# Reading a Minibinder Interface, Edit by Edit

The target here is a MobA-like NTP transferase domain-containing protein from Mycobacteriales, and the binder is a 63-residue minibinder. Every structure and every outcome below was computed, with the effect of each sequence change inferred from how a structure prediction model rated the interface; nothing was measured in a lab.

Target: MTVVGILLAAGAGRRYGMPKVLAEQGQWLSNAVAALDAGGCDDVVVALGAAVVDVPEPATAHFVEDWSEGIGATLRAVLSAVRGPDVDGVLVHLVDLPDVDHRVVARVLDVAQAGRDILARATFDGRPGHPVYLGAAHFDAMLERLSGDVGAASYLAERDDIDHVECAHFATGVDCDVPSPRLKRG

Starting binder: GEKILTIGVYVEKRHYNKFVDIVRKYKGLQAIYEDNEAPVTAPERYLDNLEKFLKDIEELNKQ

In silico complex, binder last:
């Protein structure tokens, strides 16, 4: 059974002020790789784009030329590169969730059990979040949906067979790129 | 300890892979690819000059 952790870290971080993969002197990157590895992923691949950095062992980097098209293009490129007959699923995670640690990753993987037909995602007080597990039977359908800024959410929104894994005991699941709230429509 | 140098590079998007290849050759180098909202992009020869500079620095450090 093989599950590949995919860390999406390719963006420029314009609202944050720098590529988020560089945040906290690389600590967000280190924390996310450690969470994926210690949580039970068999391999860890970091999607890079705007920033060219070394990634912590045991992760490897995958550079996405089309990173500026958006998170969907980034995931499409990496998923296409890591899929193979021996890969039973992927666990998709984000670099800007620094309080999501190995316990959350392990809980999602425990529910998924490397199932090739399984969809699972972390929830935090019922709010859907990351990481997200995609069994290999979903790879082709997901790849057809991914484009530009359209991430995994559109495929997941059409499904009623997603295992929701409540993780609020371990983490908030809140990203760190949100400045003080300002009321703006849409 | 190892040193980390972070540079910003602005070149046309079609040279992204060449930019990545150059940066990855040099241990302790990081780079940020500048987006193309700037009014002028650096030509490909900028990357050639950067690579030559980095090679020259590496050779001096071996002596």
């Amino acid at each position: 059974m093989t599950v590949v952790g995919i860390l999406l870290a390719a963006g420029a971080g314009r609202r944050y002020g720098m590529p988020k993969v560089l945040a906290e002197q690389g600590q967000w990157l280190s924390n996310a790789v450690a969470a994926l590895d210690a949580g039970g992923c068999d391999d860890v691949v970091v999607a890079l784009g705007a920033a060219v950095v070394d990634v912590p062992e045991p992760a490897t980097a995958h550079f996405v030329e089309d990173w500026s098209e958006g998170i969907g293009a980034t995931l499409r490129a990496v998923l296409s590169a890591v899929r193979g007959p021996d890969v039973d699923g992927v666990l998709v995670h984000l670099v800007d969730l620094p309080d999501v640690d190995h316990r959350v990753v392990a809980r999602v993987l425990d529910v998924a059990q490397a199932g090739r037909d399984i969809l699972a995602r972390a929830t935090f007080d019922g709010r859907p979040g990351h990481p997200v597990y995609l069994g290999a039977a979903h790879f082709d359908a997901m790849l057809e949906r991914l484009s530009g800024d359209v991430g995994a959410a559109s495929y997941l929104a059409e499904r009623d067979d997603i295992d929701h894994v409540e993780c609020a005991h371990f983490a908030t699941g809140v990203d760190c790129d949100v400045p003080s709230p300002r009321l703006k429509r849409g | 300890g190892e040193k980390i140098l972070t540079i910003g590079v602005y070149v046309e998007k079609r040279h992204y892979n060449k930019f990545v290849d150059i940066v990855r050759k040099y241990k302790g180098l990081q780079a940020i690819y500048e987006d193309n909202e700037a009014p002028v992009t650096a030509p490909e020869r900028y990357l050639d000059n950067l690579e030559k500079f980095l090679k020259d620095i590496e050779e001096l450090n071996k002596q």

In the starting model, the binder used one helix and one strand. Its strand ran beside the target's loop at 49 to 53: binder A31 and Y33 made backbone-to-backbone hydrogen bonds with target V52 and A50, while I32 sat against target P19 and L22. From the helix, Y16 lay over target G49, V64, E65 and W67 and hydrogen-bonded to the backbone of G49. Beside it, N17 hydrogen-bonded to target E65, and F19, V20, V23 and R24 covered target V52 and F63. At the edges, K13 reached the backbone of target E65, and D35 formed a salt bridge with target R14. Each mutant below was built on the current lead, which at first was this design.

1. The first mutant combined two swaps, I7E in the binder's first strand and L50F in its second helix. On predicted binding, the comparison with the current lead gave a large advantage to the lead. Neither I7 nor L50 had a steady contact with the target, so lost contacts can't explain the result. The model no longer placed the binder reliably. Putting a charge where a greasy isoleucine had been may have disturbed the binder itself, but the two swaps came together and neither can be singled out.

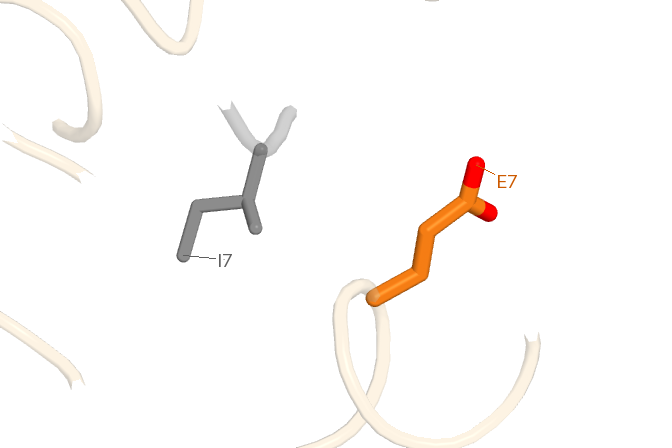
I7E on the binder, with the old side chain in gray, the new one in orange and the target in blue; no target residue is close enough to be drawn. Here and below, any dashes link polar atoms that lie close in one sampled model; the text follows the consensus of the predictions, so the two can differ.

2. Next came A31Y, in the middle of the binder's interface strand. What it did to predicted binding was weaken it, by a large margin. Binder A31 had been joined to target V52 through a backbone-to-backbone hydrogen bond. Any residue can in principle make that bond, so the likelier problem is size: tyrosine is far bulkier than alanine, and the strand lies close to the target here. No dependable pose came out, and the lead stayed put.

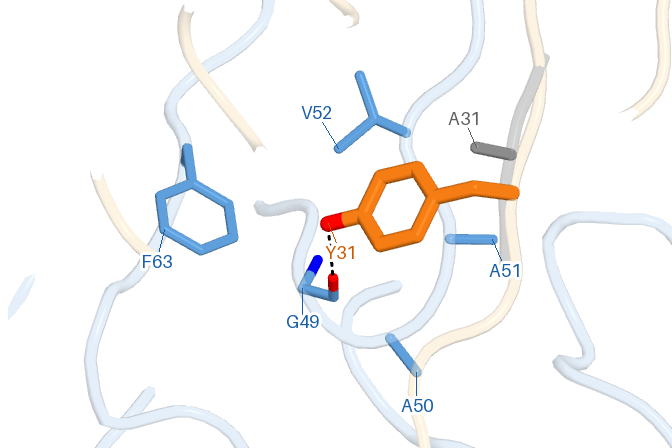
A31Y on the binder, beside target residues G49, A50, A51, V52 and F63.

3. The third mutant carried E12M, in the loop just before the interface helix. This form of the binder was predicted to grip the target much more tightly, and it became the current lead. Neither the old glutamate nor the new methionine had a steady contact with the target. The changes appeared elsewhere: binder E34 gained a salt bridge with target R14, while F19 lost its packing on target V52 and Y33 its packing on target A50. The swap removed a negative charge from the binder, but the contacts don't show why that should help so much.

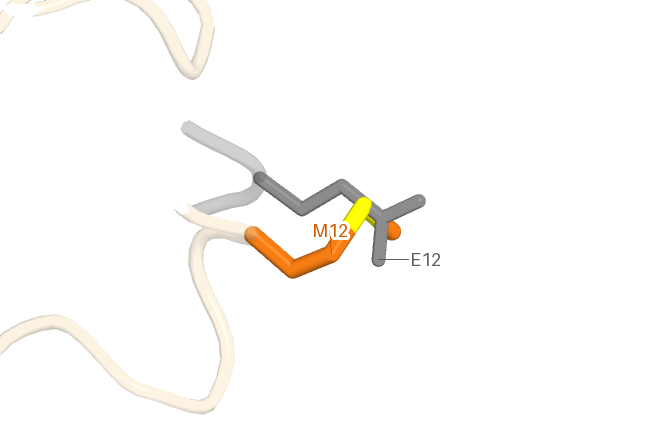
E12M on the binder, with no target residue close enough to be drawn.

4. Two swaps followed together, V23Q on the interface helix and A31L on the strand. For predicted binding to the target, the pair was strongly harmful, and the lead was kept. Binder V23 and A31 had both rested on target V52, with A31 also holding its backbone hydrogen bond there. The double mutant had no trustworthy pose. Polar glutamine is a poorer match than valine for a greasy neighbor, and leucine is bulkier than alanine, so either swap could have contributed.

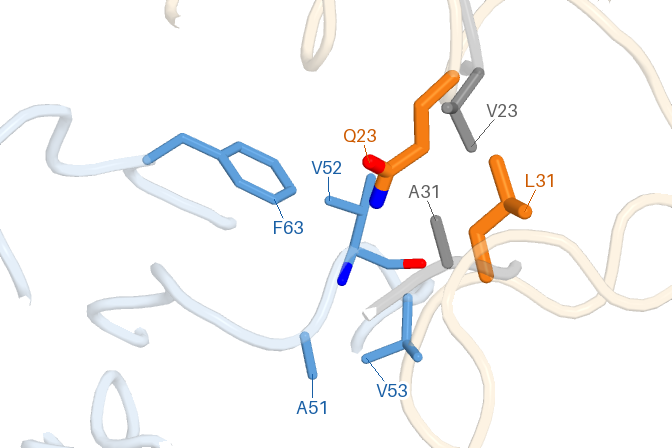
A31L and V23Q on the binder, near target residues A51, V52, V53 and F63.

5. Another pair changed neighboring strand positions, A31G and E34I. Against the current lead, the predicted advantage went to the lead, and it was large. Binder E34 had formed a salt bridge with target R14 and lain against target W67; isoleucine has no charge to offer that arginine. Glycine, for its part, gives up alanine's small contact with target V52. The interface was no longer modelled with confidence, and the pairing leaves the blame undivided.

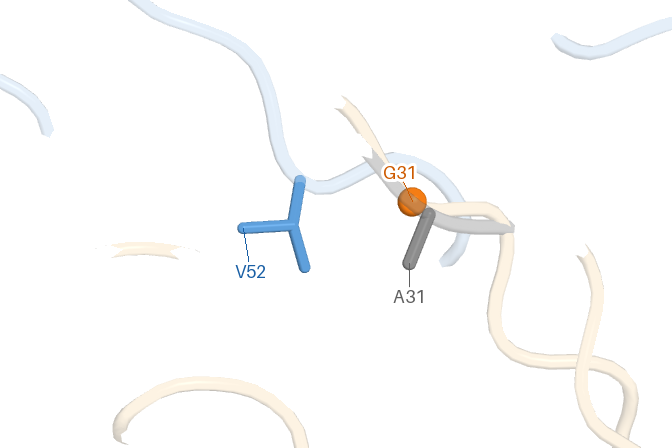
A31G on the binder, with target residue V52.

6. This mutant joined Y10H, in the first strand, with L47K, in the second helix. What the pair did to predicted binding was strengthen it, by a plain margin, and the double mutant became the current lead. None of the four side chains, old or new, had a steady contact with the target. Both swaps replaced a bulky side chain with a more polar one, which may suit positions away from the interface, but the contacts don't explain the gain or say which swap supplied it.

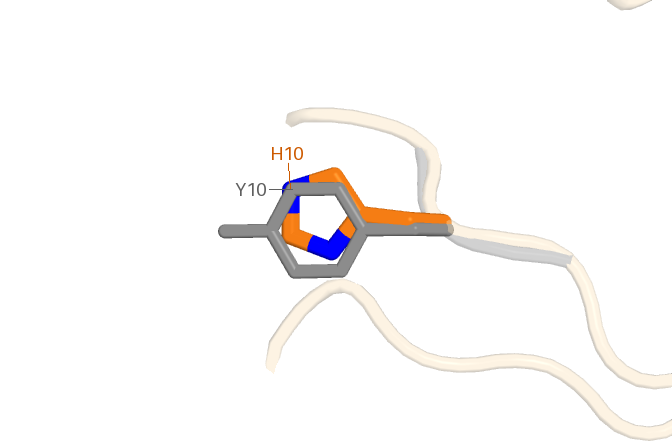
Y10H on the binder, with no target residue close enough to be drawn.

7. I32V came next, trimming a side chain on the interface strand. This form was predicted to grip the target about as tightly as the current lead, which was therefore retained. Isoleucine had rested on target P19 and L22; valine kept P19 and lost L22. Both residues are greasy and similar in shape, which probably explains why so little changed.

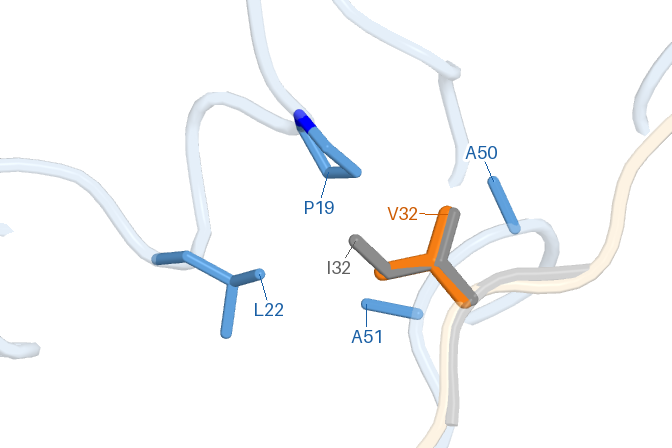
I32V on the binder, against target residues P19, L22, A50 and A51.

8. The eighth mutant was Y16Q, at the broadest contact on the interface helix. For predicted binding, the swap was severely harmful, and the lead stood. Binder Y16 had covered target G49, V64, E65 and W67 while hydrogen-bonding to the backbone of G49. Glutamine can still hydrogen-bond, but it has no aromatic ring to spread over that surface, which is the likely reason the model lost its confident placement.

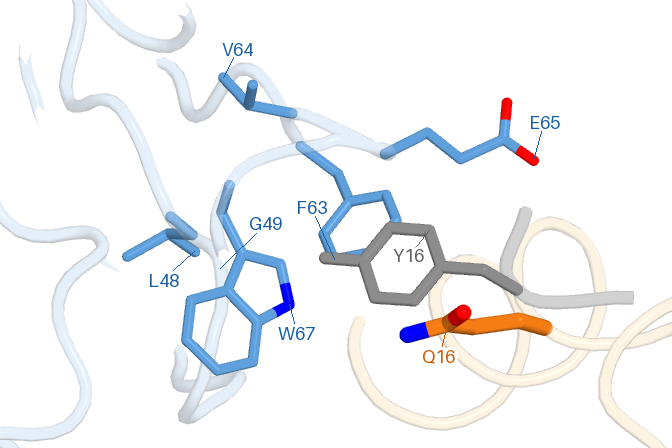
Y16Q on the binder, facing target residues L48, G49, F63, V64, E65 and W67.

9. V20F and R24M were then made together, one helical turn apart. In predicted binding, the pair against the current lead ended with a large advantage to the lead. Binder V20 had sat on target V52 and F63, and R24 on F63 as well. Both new side chains are greasy, so a lack of hydrophobic character is an unlikely cause. Phenylalanine's extra bulk may have been too much for the spot, though R24M could equally be involved. No settled pose emerged.

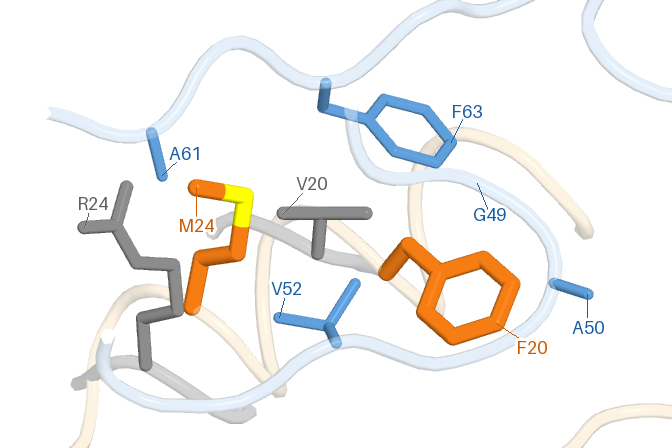
V20F and R24M on the binder, near target residues G49, A50, V52, A61 and F63.

10. D35A changed the loop just after the interface strand. What it did to predicted binding was weaken it greatly, so the lead did not change. Binder D35 had held target R14 in a salt bridge, and alanine, with no charge, made no steady contact at all. The binder also shifted on the target: Y16 lost its packing on G49, and N17 its hydrogen bond to E65. Losing the charge pair probably loosened more than one corner.

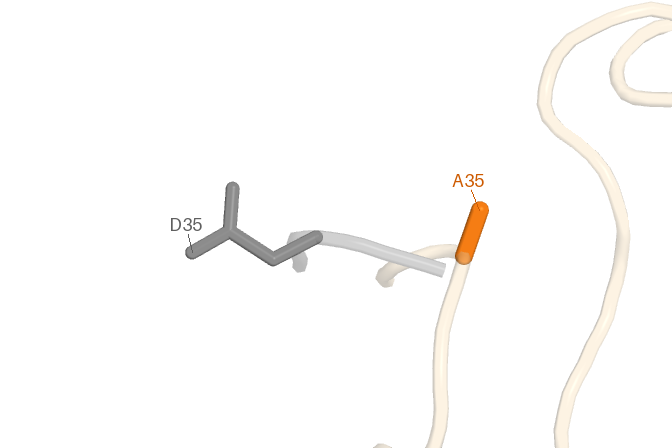
D35A on the binder, with no target residue close enough to be drawn.

11. A31D returned to the strand position facing target V52. This form of the binder was predicted to grip the target far less tightly, and the lead remained. Alanine had combined a backbone hydrogen bond with a small greasy contact to V52. Aspartate is larger and brings a negative charge up against a hydrophobic valine, a poor match that may account for the missing confident pose.

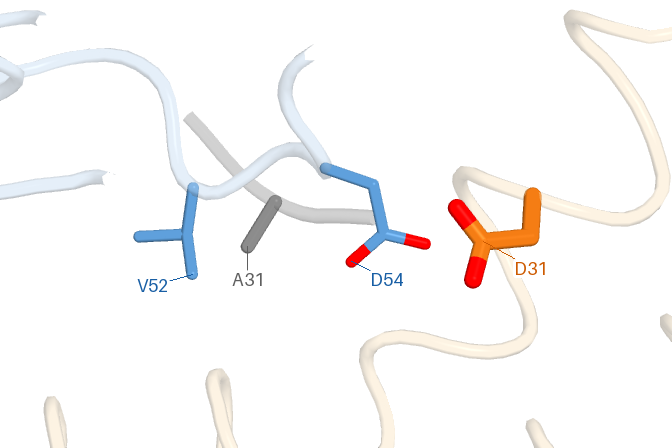
A31D on the binder, near target residues V52 and D54.

12. N17F on the interface helix was paired with K47S on the second helix. For predicted binding, the combination was very harmful, and the lead held. Binder N17 had hydrogen-bonded to target E65, which phenylalanine's side chain cannot do. K47 had no steady contact with the target. The lost hydrogen bond is the more visible suspect, but this mutant alone can't separate the two swaps, and its pose was not reliable.

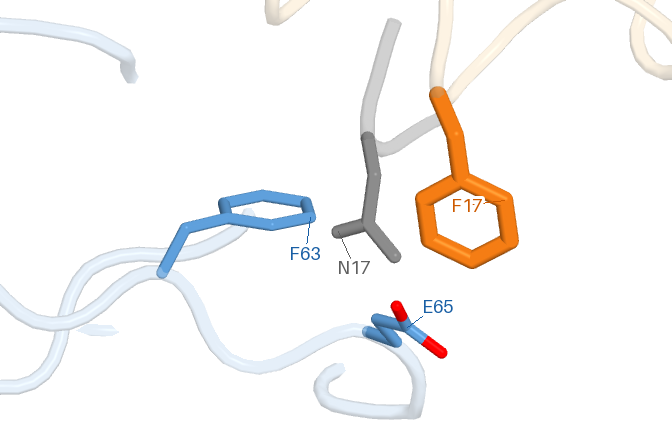
N17F on the binder, with target residues F63 and E65.

13. N17I then tested the same helix position by itself. Against the current lead, the predicted advantage was again the lead's, and again large. Isoleucine, like phenylalanine, has no side-chain group to hydrogen-bond with target E65, and the model again lacked a convincing placement. With position 47 untouched, this result shows that a greasy swap at 17 is enough to undo the predicted interface.

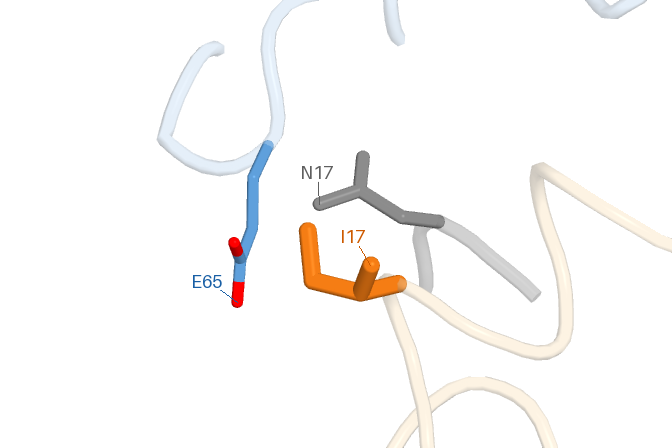
N17I on the binder, with target residue E65.

14. K13Q and R24A were introduced together, at the loop before the helix and on the helix itself. What they did to predicted binding was weaken it severely, leaving the lead in place. In the lead, binder K13 formed a salt bridge with target D66, and R24 lay against target F63. In the mutant the binder sat differently: Q13 hydrogen-bonded to the backbone of target G17, and A24 rested on target W67. Uncharged glutamine cannot replace the salt bridge, though R24A may share responsibility.

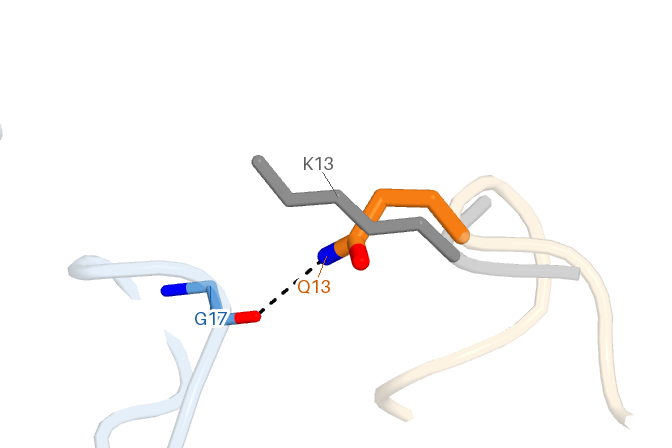
K13Q on the binder, with target residue G17.

15. F19Y added a single hydroxyl group to a helix side chain. This form was predicted to grip the target much less tightly, and the lead was unchanged. Binder F19 made only marginal contact with target V52, too little to explain so large a drop. The added polarity may matter to the binder itself, but that is a guess; the model simply gave no firm pose.

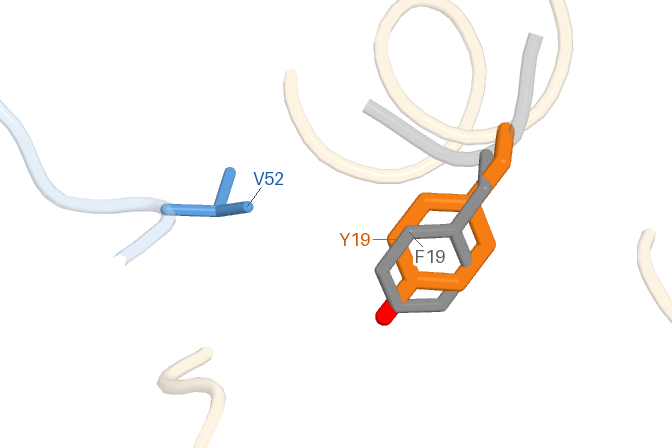
F19Y on the binder, near target residue V52.

16. Y16E revisited the tyrosine at the center of the helix contact. For predicted binding, it was deeply harmful, and the lead was kept. As with glutamine, the aromatic ring over target G49, V64, E65 and W67 was gone. Glutamate also brings a negative charge close to target E65, which is itself negative. Once more, the binder could not be placed with confidence.

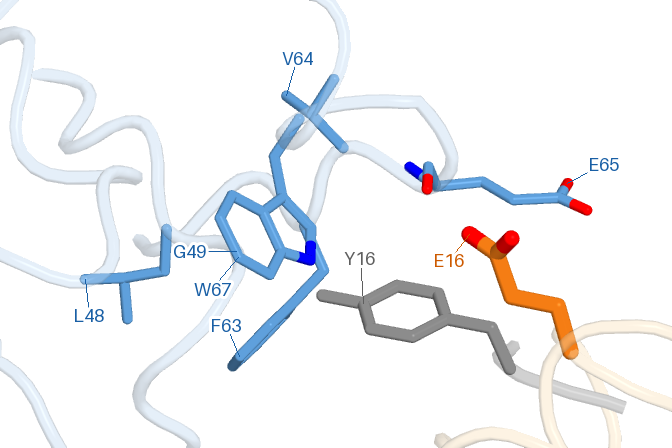
Y16E on the binder, facing target residues L48, G49, F63, V64, E65 and W67.

The overall best was therefore the mutant from the sixth round, carrying E12M, Y10H and L47K. It was predicted to bind far better than the starting design, with a confidently modelled interface.

Final binder: GEKILTIGVHVMKRHYNKFVDIVRKYKGLQAIYEDNEAPVTAPERYKDNLEKFLKDIEELNKQ

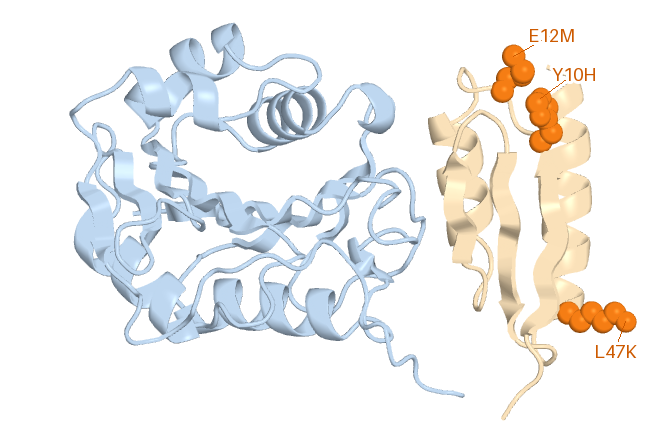
The whole final complex, with the target in pale blue, the binder in pale orange, and the side chains that differ from the start as orange spheres.

What does this target want from a binder? The predictions favor an aromatic tyrosine at 16, spread over target G49, V64, E65 and W67; neither a neutral nor a charged polar substitute would do. They favor asparagine at 17, able to hydrogen-bond with target E65, over greasy replacements. At 31, beside target V52, they favor small alanine: tyrosine and aspartate each failed alone, while leucine and glycine failed only in company. Position 32 needs a greasy side chain against target P19, and isoleucine or valine serves about equally.

Charge matters at the edges. Aspartate at 35 pairs with target R14, and losing it alone was costly. Glutamate at 34, also facing R14, and lysine at 13, facing target D66, look useful too, but each was tested only alongside another swap. The same doubt covers valine at 20 and 23 and arginine at 24, which cover target V52 and F63. Phenylalanine at 19 is best left alone, for reasons the contacts don't reveal.

Finally, the predicted gains all came from positions without steady target contacts: methionine at 12, and histidine at 10 together with lysine at 47. The predictions favor keeping the contact surface largely intact and looking for improvements around it.